# Substitutions in a nanobody against a plant pentacotripeptide-repeat region

The target is the pentacotripeptide-repeat region of a PRORP domain-containing protein from Mesangiospermae.

Target sequence: MPQNGINPNTSTYNTMIAMFCHHRKEQQALQYLKNLENSPYCKPDVQSFYPLLKLYLRDGKTDKCLILLDDMVKKHHLCLDLAAFTLLIHGLCRANNCKWAYQLFREMIRQNIMPKYLTCSLLLKEVKEKNMYDAAAMIEDFMKKMKSS

Starting nanobody, numbered sequentially like the target: QVQLQESGGGLVQPGGSLRLSCAASGFSIRDAIMGWFRQAPGKEREFVAASDFLGLRTNYADSVKGRFTISTDNAKNTVYLQMNSLNSGDTAVYYCAAADLTTDYYDRPEEYDYWGQGTQVTVSS

A model of the two together, with the target as the first chain:
Amino acid sequence: MPQNGINPNTSTYNTMIAMFCHHRKEQQALQYLKNLENSPYCKPDVQSFYPLLKLYLRDGKTDKCLILLDDMVKKHHLCLDLAAFTLLIHGLCRANNCKWAYQLFREMIRQNIMPKYLTCSLLLKEVKEKNMYDAAAMIEDFMKKMKSS
Amino acid sequence: QVQLQESGGGLVQPGGSLRLSCAASGFSIRDAIMGWFRQAPGKEREFVAASDFLGLRTNYADSVKGRFTISTDNAKNTVYLQMNSLNSGDTAVYYCAAADLTTDYYDRPEEYDYWGQGTQVTVSS
């Protein structure tokens, strides 16, 4: 744990959380996140959660990923950015949860955060393989608009 | 076996508040659109509110916007409807329901595969 003055900041916690997640030390990472959440001096940001989201998605633990997202959105009122949406959509597709990937894709568009073309292409393939025809049509229409703009 | 069990209904004065609960079993609310509908005597069942687990896609009927709030509790696998500023037009049987997560038709009763038995809310002057 890095030593600083009296009060560690969010960046210090985020560095420790990321380090423990890199070494697959989930419990230690969660403990640092809990300490950050309870700190009277600083608050979590989206970077506090990214390494745990990545770890859970890599391990196919989509339930833990969704619970962590609930904390981010409801408890901490954090807005997902392009990097977070991209990570989640790709990871949920790999974890065979394309229904949630599609839900996040729709929310990304609703927030006017533009999906990358490769994200659209990946999701389209996944929803077609799952016979989600209405979702496929929506994504295809969106991709046509991307090309014409 | 999928089951939805509503509770929290009752008699309330105009301007009052109630919180309805809907405990789900046999599936995770994380994987569904959860909705509330209501039906007054002699009327068709009408949409009240719906949300995904994260609250990212939350919708309300115009008649309840600003007064009602849908929310979830993961640990209890439970959905709530907080009803504030109640009036006589809110008197109805309230039903909890679950639909496919990806539906665009969250306000149509026929899109919901599972329904609770309902709980009565009565607003009396």

All structures and binding effects described here are computed, not measured.

## Trial 1: D31->R + R57->K + T102->I

Binder D31, in CDR1, grazes target W100. R57, in CDR2, lies against target Q103 and the like-charged R106, while T102, in CDR3, rests on target K99 and Y102.

The predicted effect on affinity is a steep decline from the starting design. No reliable bound pose emerges, and the loss cannot be assigned to any one substitution.

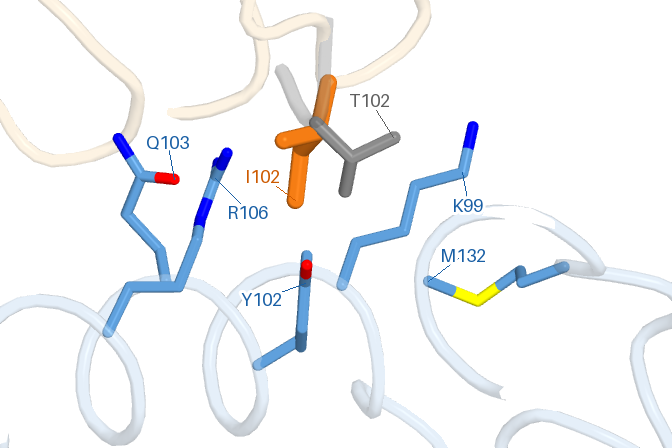
T102->I is overlaid on the earlier pose near target K99 and Y102, with the old side chain gray, the new one orange and target residues blue. Here and below, any dashes link polar atoms that lie close in one sampled model; the description keeps to bonds found in a majority of the models.

## Trial 2: T102->V

This time only T102, the binder's contact with target K99 and Y102, changes.

Against the starting design, the variant ranks far lower for predicted binding and has no dependable pose. Valine keeps threonine's branched shape but replaces its hydroxyl with a methyl group. The hydroxyl may therefore matter, perhaps for solvation or loop shape, although the contacts show no hydrogen bond from it to the target.

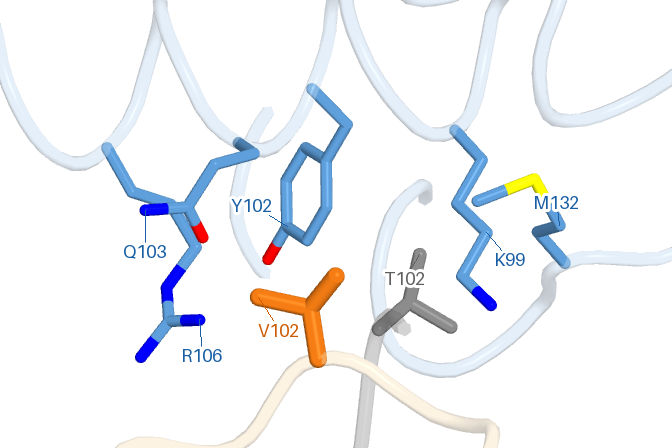
T102->V is shown with target K99, Y102, Q103, R106 and M132.

## Trial 3: L54->V + L101->W + T102->D

Binder L54, in CDR2, nestles against target L69, D70 and W100. In CDR3, L101 meets target K99 and W100, and T102 meets K99 and Y102.

The variant is predicted to bind much worse, and its placement is uncertain. Shortening one leucine and enlarging the other could spoil the fit around target W100, but the loss of T102 may be enough by itself.

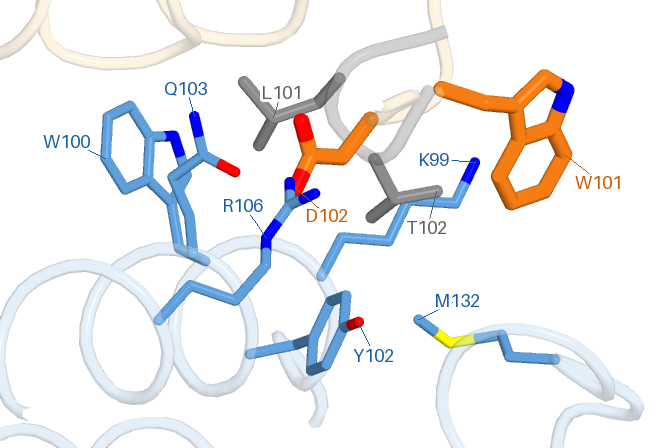
L101->W and T102->D are overlaid on the earlier pose near target K99, W100 and Y102.

## Trial 4: L56->E + R57->K + L101->Y

Binder L56, in CDR2, touches target V73 and E107. R57 leans on target Q103 and R106, and L101 on K99 and W100.

Under these substitutions, computed affinity falls sharply and no convincing complex forms. A glutamate beside target E107 could be repelled, and tyrosine may be too large for the leucine's site, but neither effect is isolated.

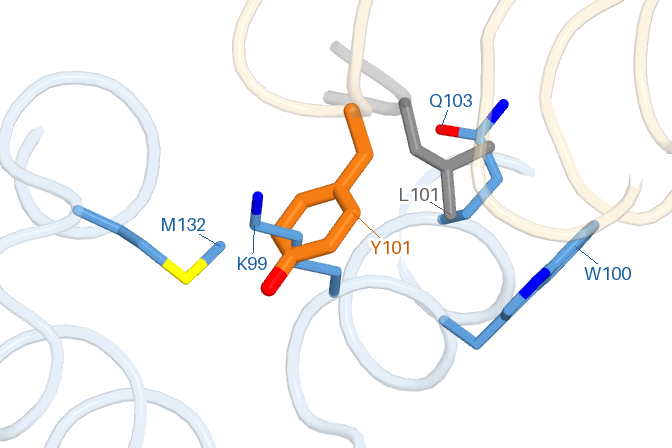
L101->Y is overlaid on the earlier pose among target K99, W100, Q103 and M132.

## Trial 5: G55->S

Binder G55, in CDR2, makes only glancing contact with target K74.

The prediction is an improvement over the starting design, and S55 is carried forward. The serine forms a hydrogen bond with K74, and binder L101 gains a backbone hydrogen bond to target Q103. Meanwhile binder R30 loses its salt bridge to target D63, and R57 its packing against Q103. The likely benefit is a small polar side chain that engages the lysine without demanding much room.

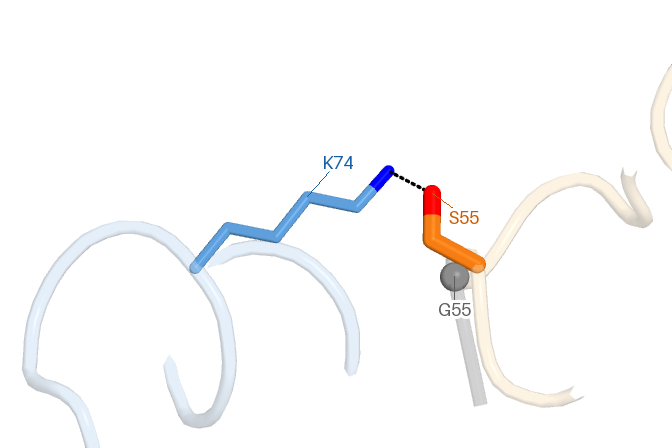
G55->S is shown beside target K74.

## Trial 6: D52->V + L54->Y

Binder D52, in CDR2, sits against target W100 and hydrogen-bonds to Q103. L54 covers target L69, D70 and W100.

Compared with the best design so far, the pair ranks far lower for predicted binding, with no trustworthy pose. Valine cannot reproduce the aspartate's side-chain hydrogen bonding, and tyrosine may crowd the leucine's site. Either could be responsible.

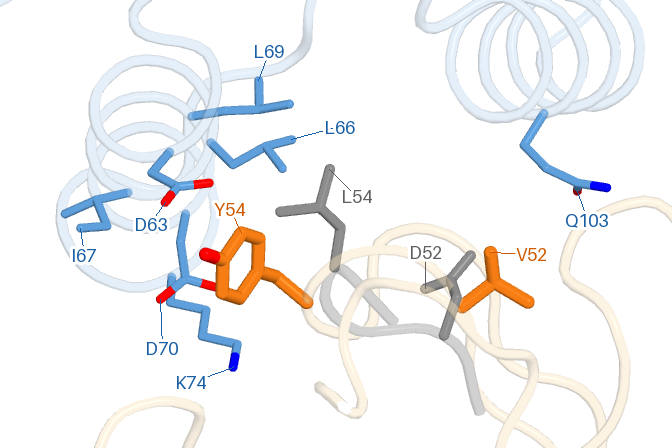
L54->Y and D52->V are shown with target residues including L69, D70, K74 and Q103.

## Trial 7: L54->T + R57->Y

Binder L54 contacts target L69, D70 and W100, while R57 lies along target R106 despite their shared positive charge.

This variant is expected to bind far more weakly, and its position on the target is unresolved. Removing the charge conflict evidently does not rescue the pair. Threonine offers less nonpolar surface than leucine, and tyrosine may be a poor substitute for a flexible arginine.

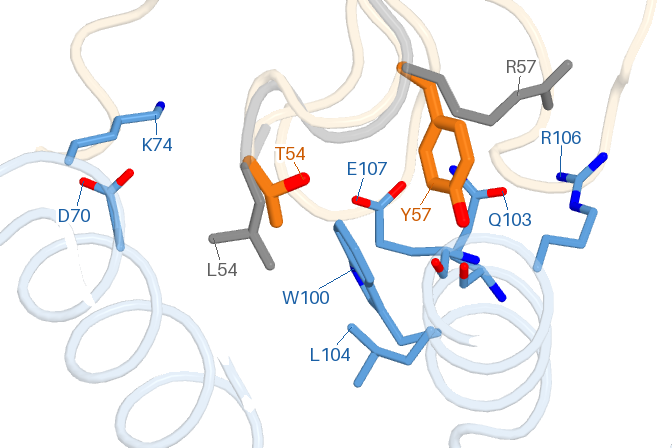
L54->T and R57->Y are overlaid on the earlier pose near target D70, W100 and R106.

## Trial 8: D52->S + L54->I

The binder's D52 again supplies the hydrogen bond to target Q103, and both it and L54 touch target W100.

Modelled affinity drops a long way, leaving no credible pose. The changes look mild, but serine is shorter than aspartate and uncharged, and isoleucine branches closer to the backbone than leucine. This patch may require a particular shape as well as the appropriate polarity.

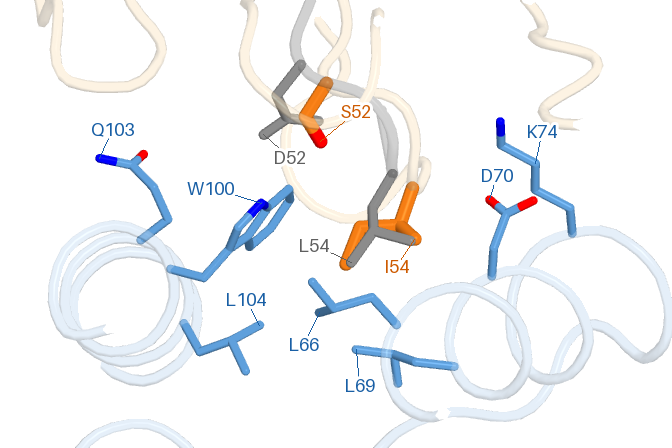
L54->I and D52->S are shown with target residues including L69, D70, W100 and Q103.

## Trial 9: R30->Y

In the best design so far, binder R30, in CDR1, holds target W100 through a backbone hydrogen bond.

The forecast is a large decline in affinity, without a settled pose. Tyrosine could in principle keep a backbone bond, so the contacts do not explain the loss. Its long, rigid ring may fit badly near target D63.

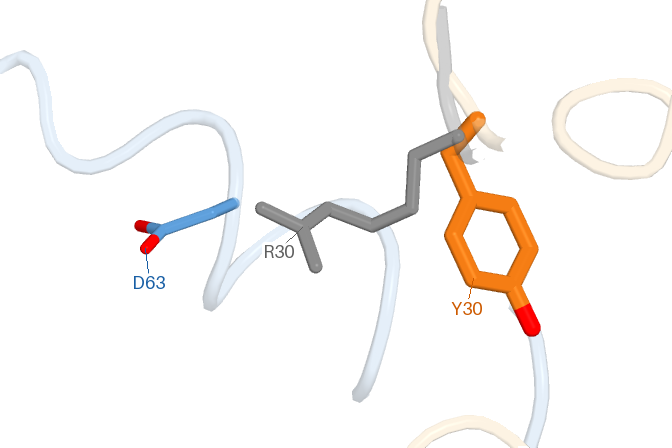
R30->Y is overlaid on the earlier pose beside target D63.

## Trial 10: D52->F + L54->M + L56->I

Binder D52 engages target W100 and Q103, L54 rests on L69, D70 and W100, and L56 touches E107.

Set against the best design so far, the variant ranks much lower in predicted binding and cannot be placed with confidence. Phenylalanine puts bulk where a polar bond was, and both leucine sites change shape. The result suggests that hydrophobicity alone does not satisfy CDR2's part of the interface.

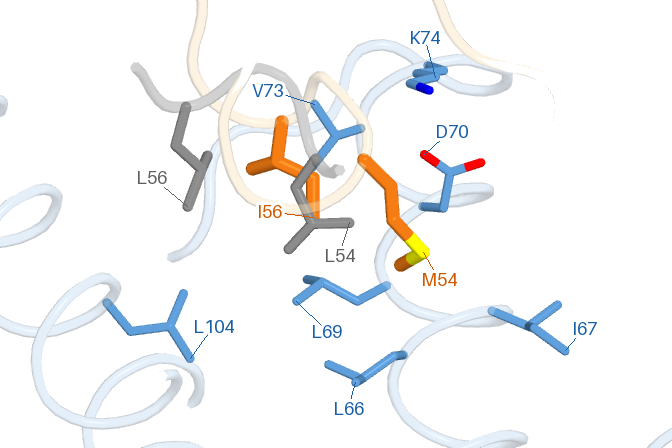
L54->M and L56->I are shown with target residues including L69, D70, V73 and K74.

## Trial 11: S55->Q + L56->G + T102->D

Binder S55 hydrogen-bonds to target K74, and L56 contacts E107. T102 lies on target K99 and Y102, with a backbone hydrogen bond to R106.

The variant is computed to bind far worse, and no reliable complex appears. Glutamine may overreach the serine's partner, while glycine removes a packing side chain. As in trial 3, a variant with aspartate at 102 fares poorly despite the positive target residues nearby.

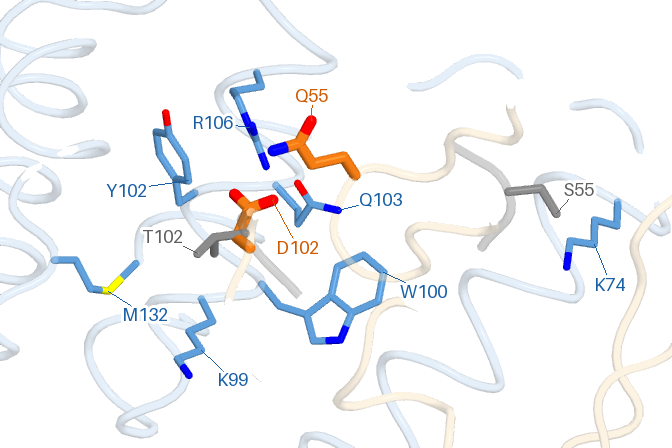
T102->D and S55->Q are overlaid on the earlier pose near target K74, K99, Y102 and R106.

## Trial 12: L56->F + L101->V

Binder L56 touches target E107. L101 fits against target K99, W100 and Q103, and bonds to Q103 through its backbone.

With this pair, predicted affinity moves sharply downward and the pose becomes uncertain. Valine may underfill the site at 101, or phenylalanine overfill the one at 56. Larger and smaller replacements for L101 have now fared badly, though always alongside other changes.

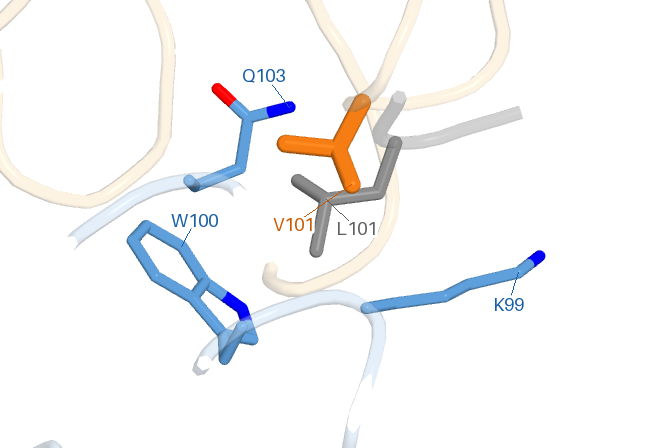
L101->V is shown with target K99, W100 and Q103.

## Trial 13: T103->E

Binder T103, in CDR3, only brushes target R106.

The computed result is a major decline from the best design so far, with no well-defined pose. So light a contact does not account for it. The added negative charge may be unwelcome near target D134, or the threonine may help shape the loop.

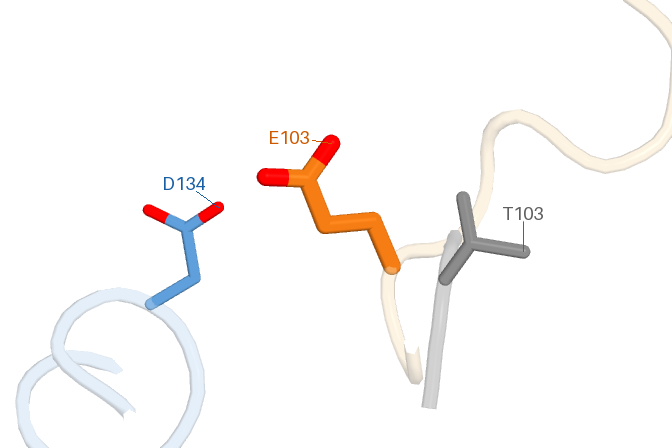
T103->E is overlaid on the earlier pose near target D134.

## Trial 14: R30->I + D31->S

Binder R30 makes its backbone hydrogen bond to target W100, which D31 just skims.

Relative to the best design so far, the variant ranks far higher for predicted binding, and both substitutions are kept. I30 preserves the backbone bond and packs against target D63, L66 and I67. S31 has no persistent target contact, while binder F53 gains contact with target I67.

A compact aliphatic side chain plausibly suits this largely nonpolar helical patch better than arginine or tyrosine. Removing the charge at 31 may also help, so the credit belongs to the pair.

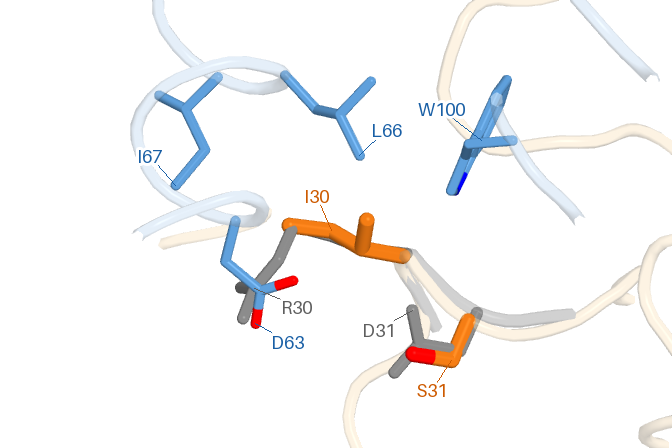
R30->I and D31->S are shown with target D63, L66, I67 and W100.

## Trial 15: I33->M + Y106->I + E111->K

None of these binder residues, I33 in CDR1 or Y106 and E111 in CDR3, has a lasting contact with the target.

The variant is predicted to bind better, and all three substitutions are carried forward. M33 grazes target Q103, while binder I106 and K111 still make no steady contact. Binder D52 regains its hydrogen bond to Q103, which had lapsed, and F53 adds contact with target L66. Binder D104, however, comes close to the like-charged target D134. The benefit is probably indirect, through the positioning of the loops, and cannot be traced to one substitution.

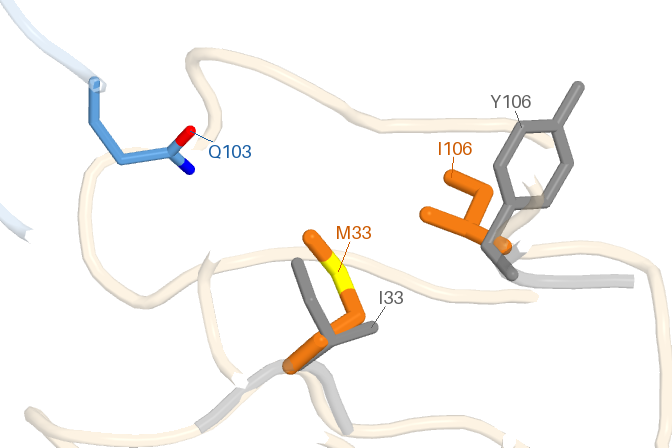
I33->M and Y106->I are shown with target Q103.

## Trial 16: S55->W + R57->T + L101->R

Binder S55 bonds to target K74, R57 lies along R106, and L101 meets K99, W100 and Q103.

Under these changes, expected affinity plunges and no dependable pose remains. Tryptophan replaces a small polar group with a large ring, threonine shortens the reach toward R106, and arginine brings a positive charge beside target K99. Any of these could contribute.

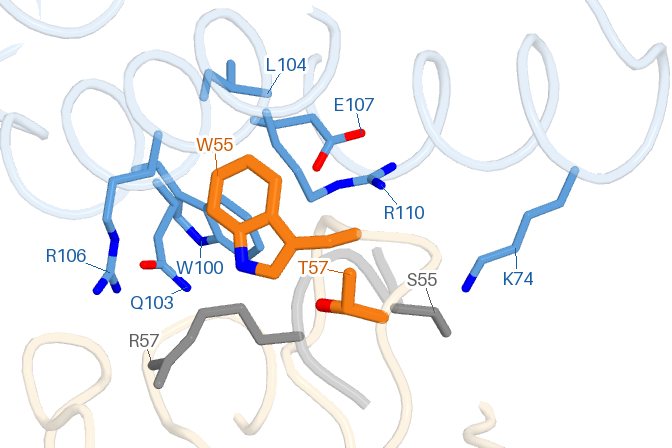
S55->W and R57->T are overlaid on the earlier pose near target K74, R106 and E107.

## Trial 17: D52->N + F53->L + L54->T

Binder D52 touches target W100 and bonds to Q103. F53 spans target L66, I67, D70 and W100, with a backbone hydrogen bond to K74, and L54 covers L69, D70 and W100.

The predicted change is a large decline from the best design so far, although the variant still docks. N52 stays on W100 but loses the Q103 bond, and L53 no longer reaches I67. T54 keeps the leucine's partners, and binder framework residue T72 gains a hydrogen bond to target K74. The lost bond and the smaller side chains probably loosen the fit, even with most partners retained.

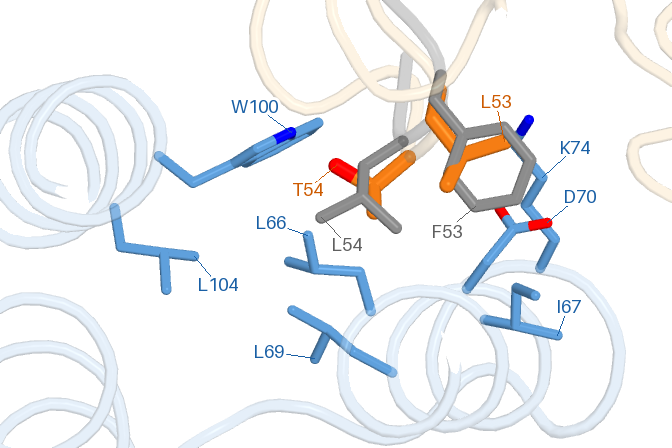
F53->L and L54->T are shown with target L66, I67, L69, D70, K74, W100 and L104.

## The resulting design

The best design overall is that of trial 15, carrying R30->I + D31->S + I33->M + G55->S + Y106->I + E111->K. It is predicted to bind far better than the starting nanobody, with a confidently modelled interface.

Final sequence: QVQLQESGGGLVQPGGSLRLSCAASGFSIISAMMGWFRQAPGKEREFVAASDFLSLRTNYADSVKGRFTISTDNAKNTVYLQMNSLNSGDTAVYYCAAADLTTDYIDRPEKYDYWGQGTQVTVSS

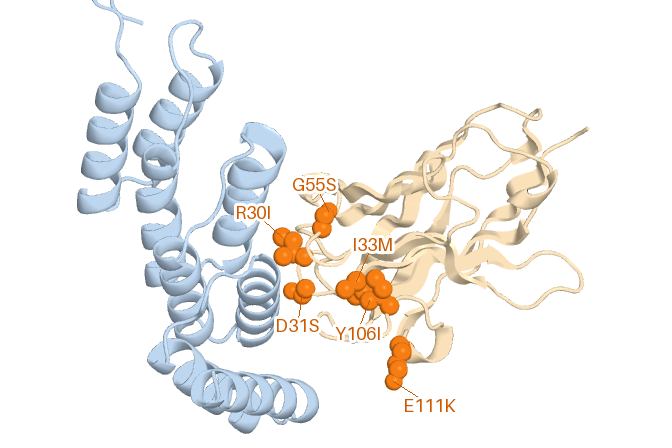
The final complex shows the target in pale blue and the binder in pale orange, with side chains that differ from the start as orange spheres.

## What this target wants from a binder

The predictions favor closely fitted nonpolar side chains over the helical surface formed by target L66, I67, L69 and W100. The binder supplies a compact aliphatic I30, an aromatic F53 and leucines at 54 and 101, with L56 against target E107 and framework N74 against I67.

Around that core, they favor short polar groups on the binder: D52 for target Q103, S55 for K74, and threonine at 102 and 103. Binder D100 and D104 form salt bridges with target K99 and R106, though neither was varied. S31, M33, I106 and K111 are worth retaining, with their individual contributions unknown.

The clearest things to avoid, each tested alone, are tyrosine at binder position 30, valine at 102 and glutamate at 103. Replacing D52, F53, L54, S55, L56, R57 or L101 also went with large predicted losses, but only in combinations. Even R57, next to a like charge, is best left in place on this evidence. The predicted gains come from refining CDR1, adding a small hydrogen-bonding side chain to CDR2 and changing residues outside the direct contacts, while leaving the central packing intact.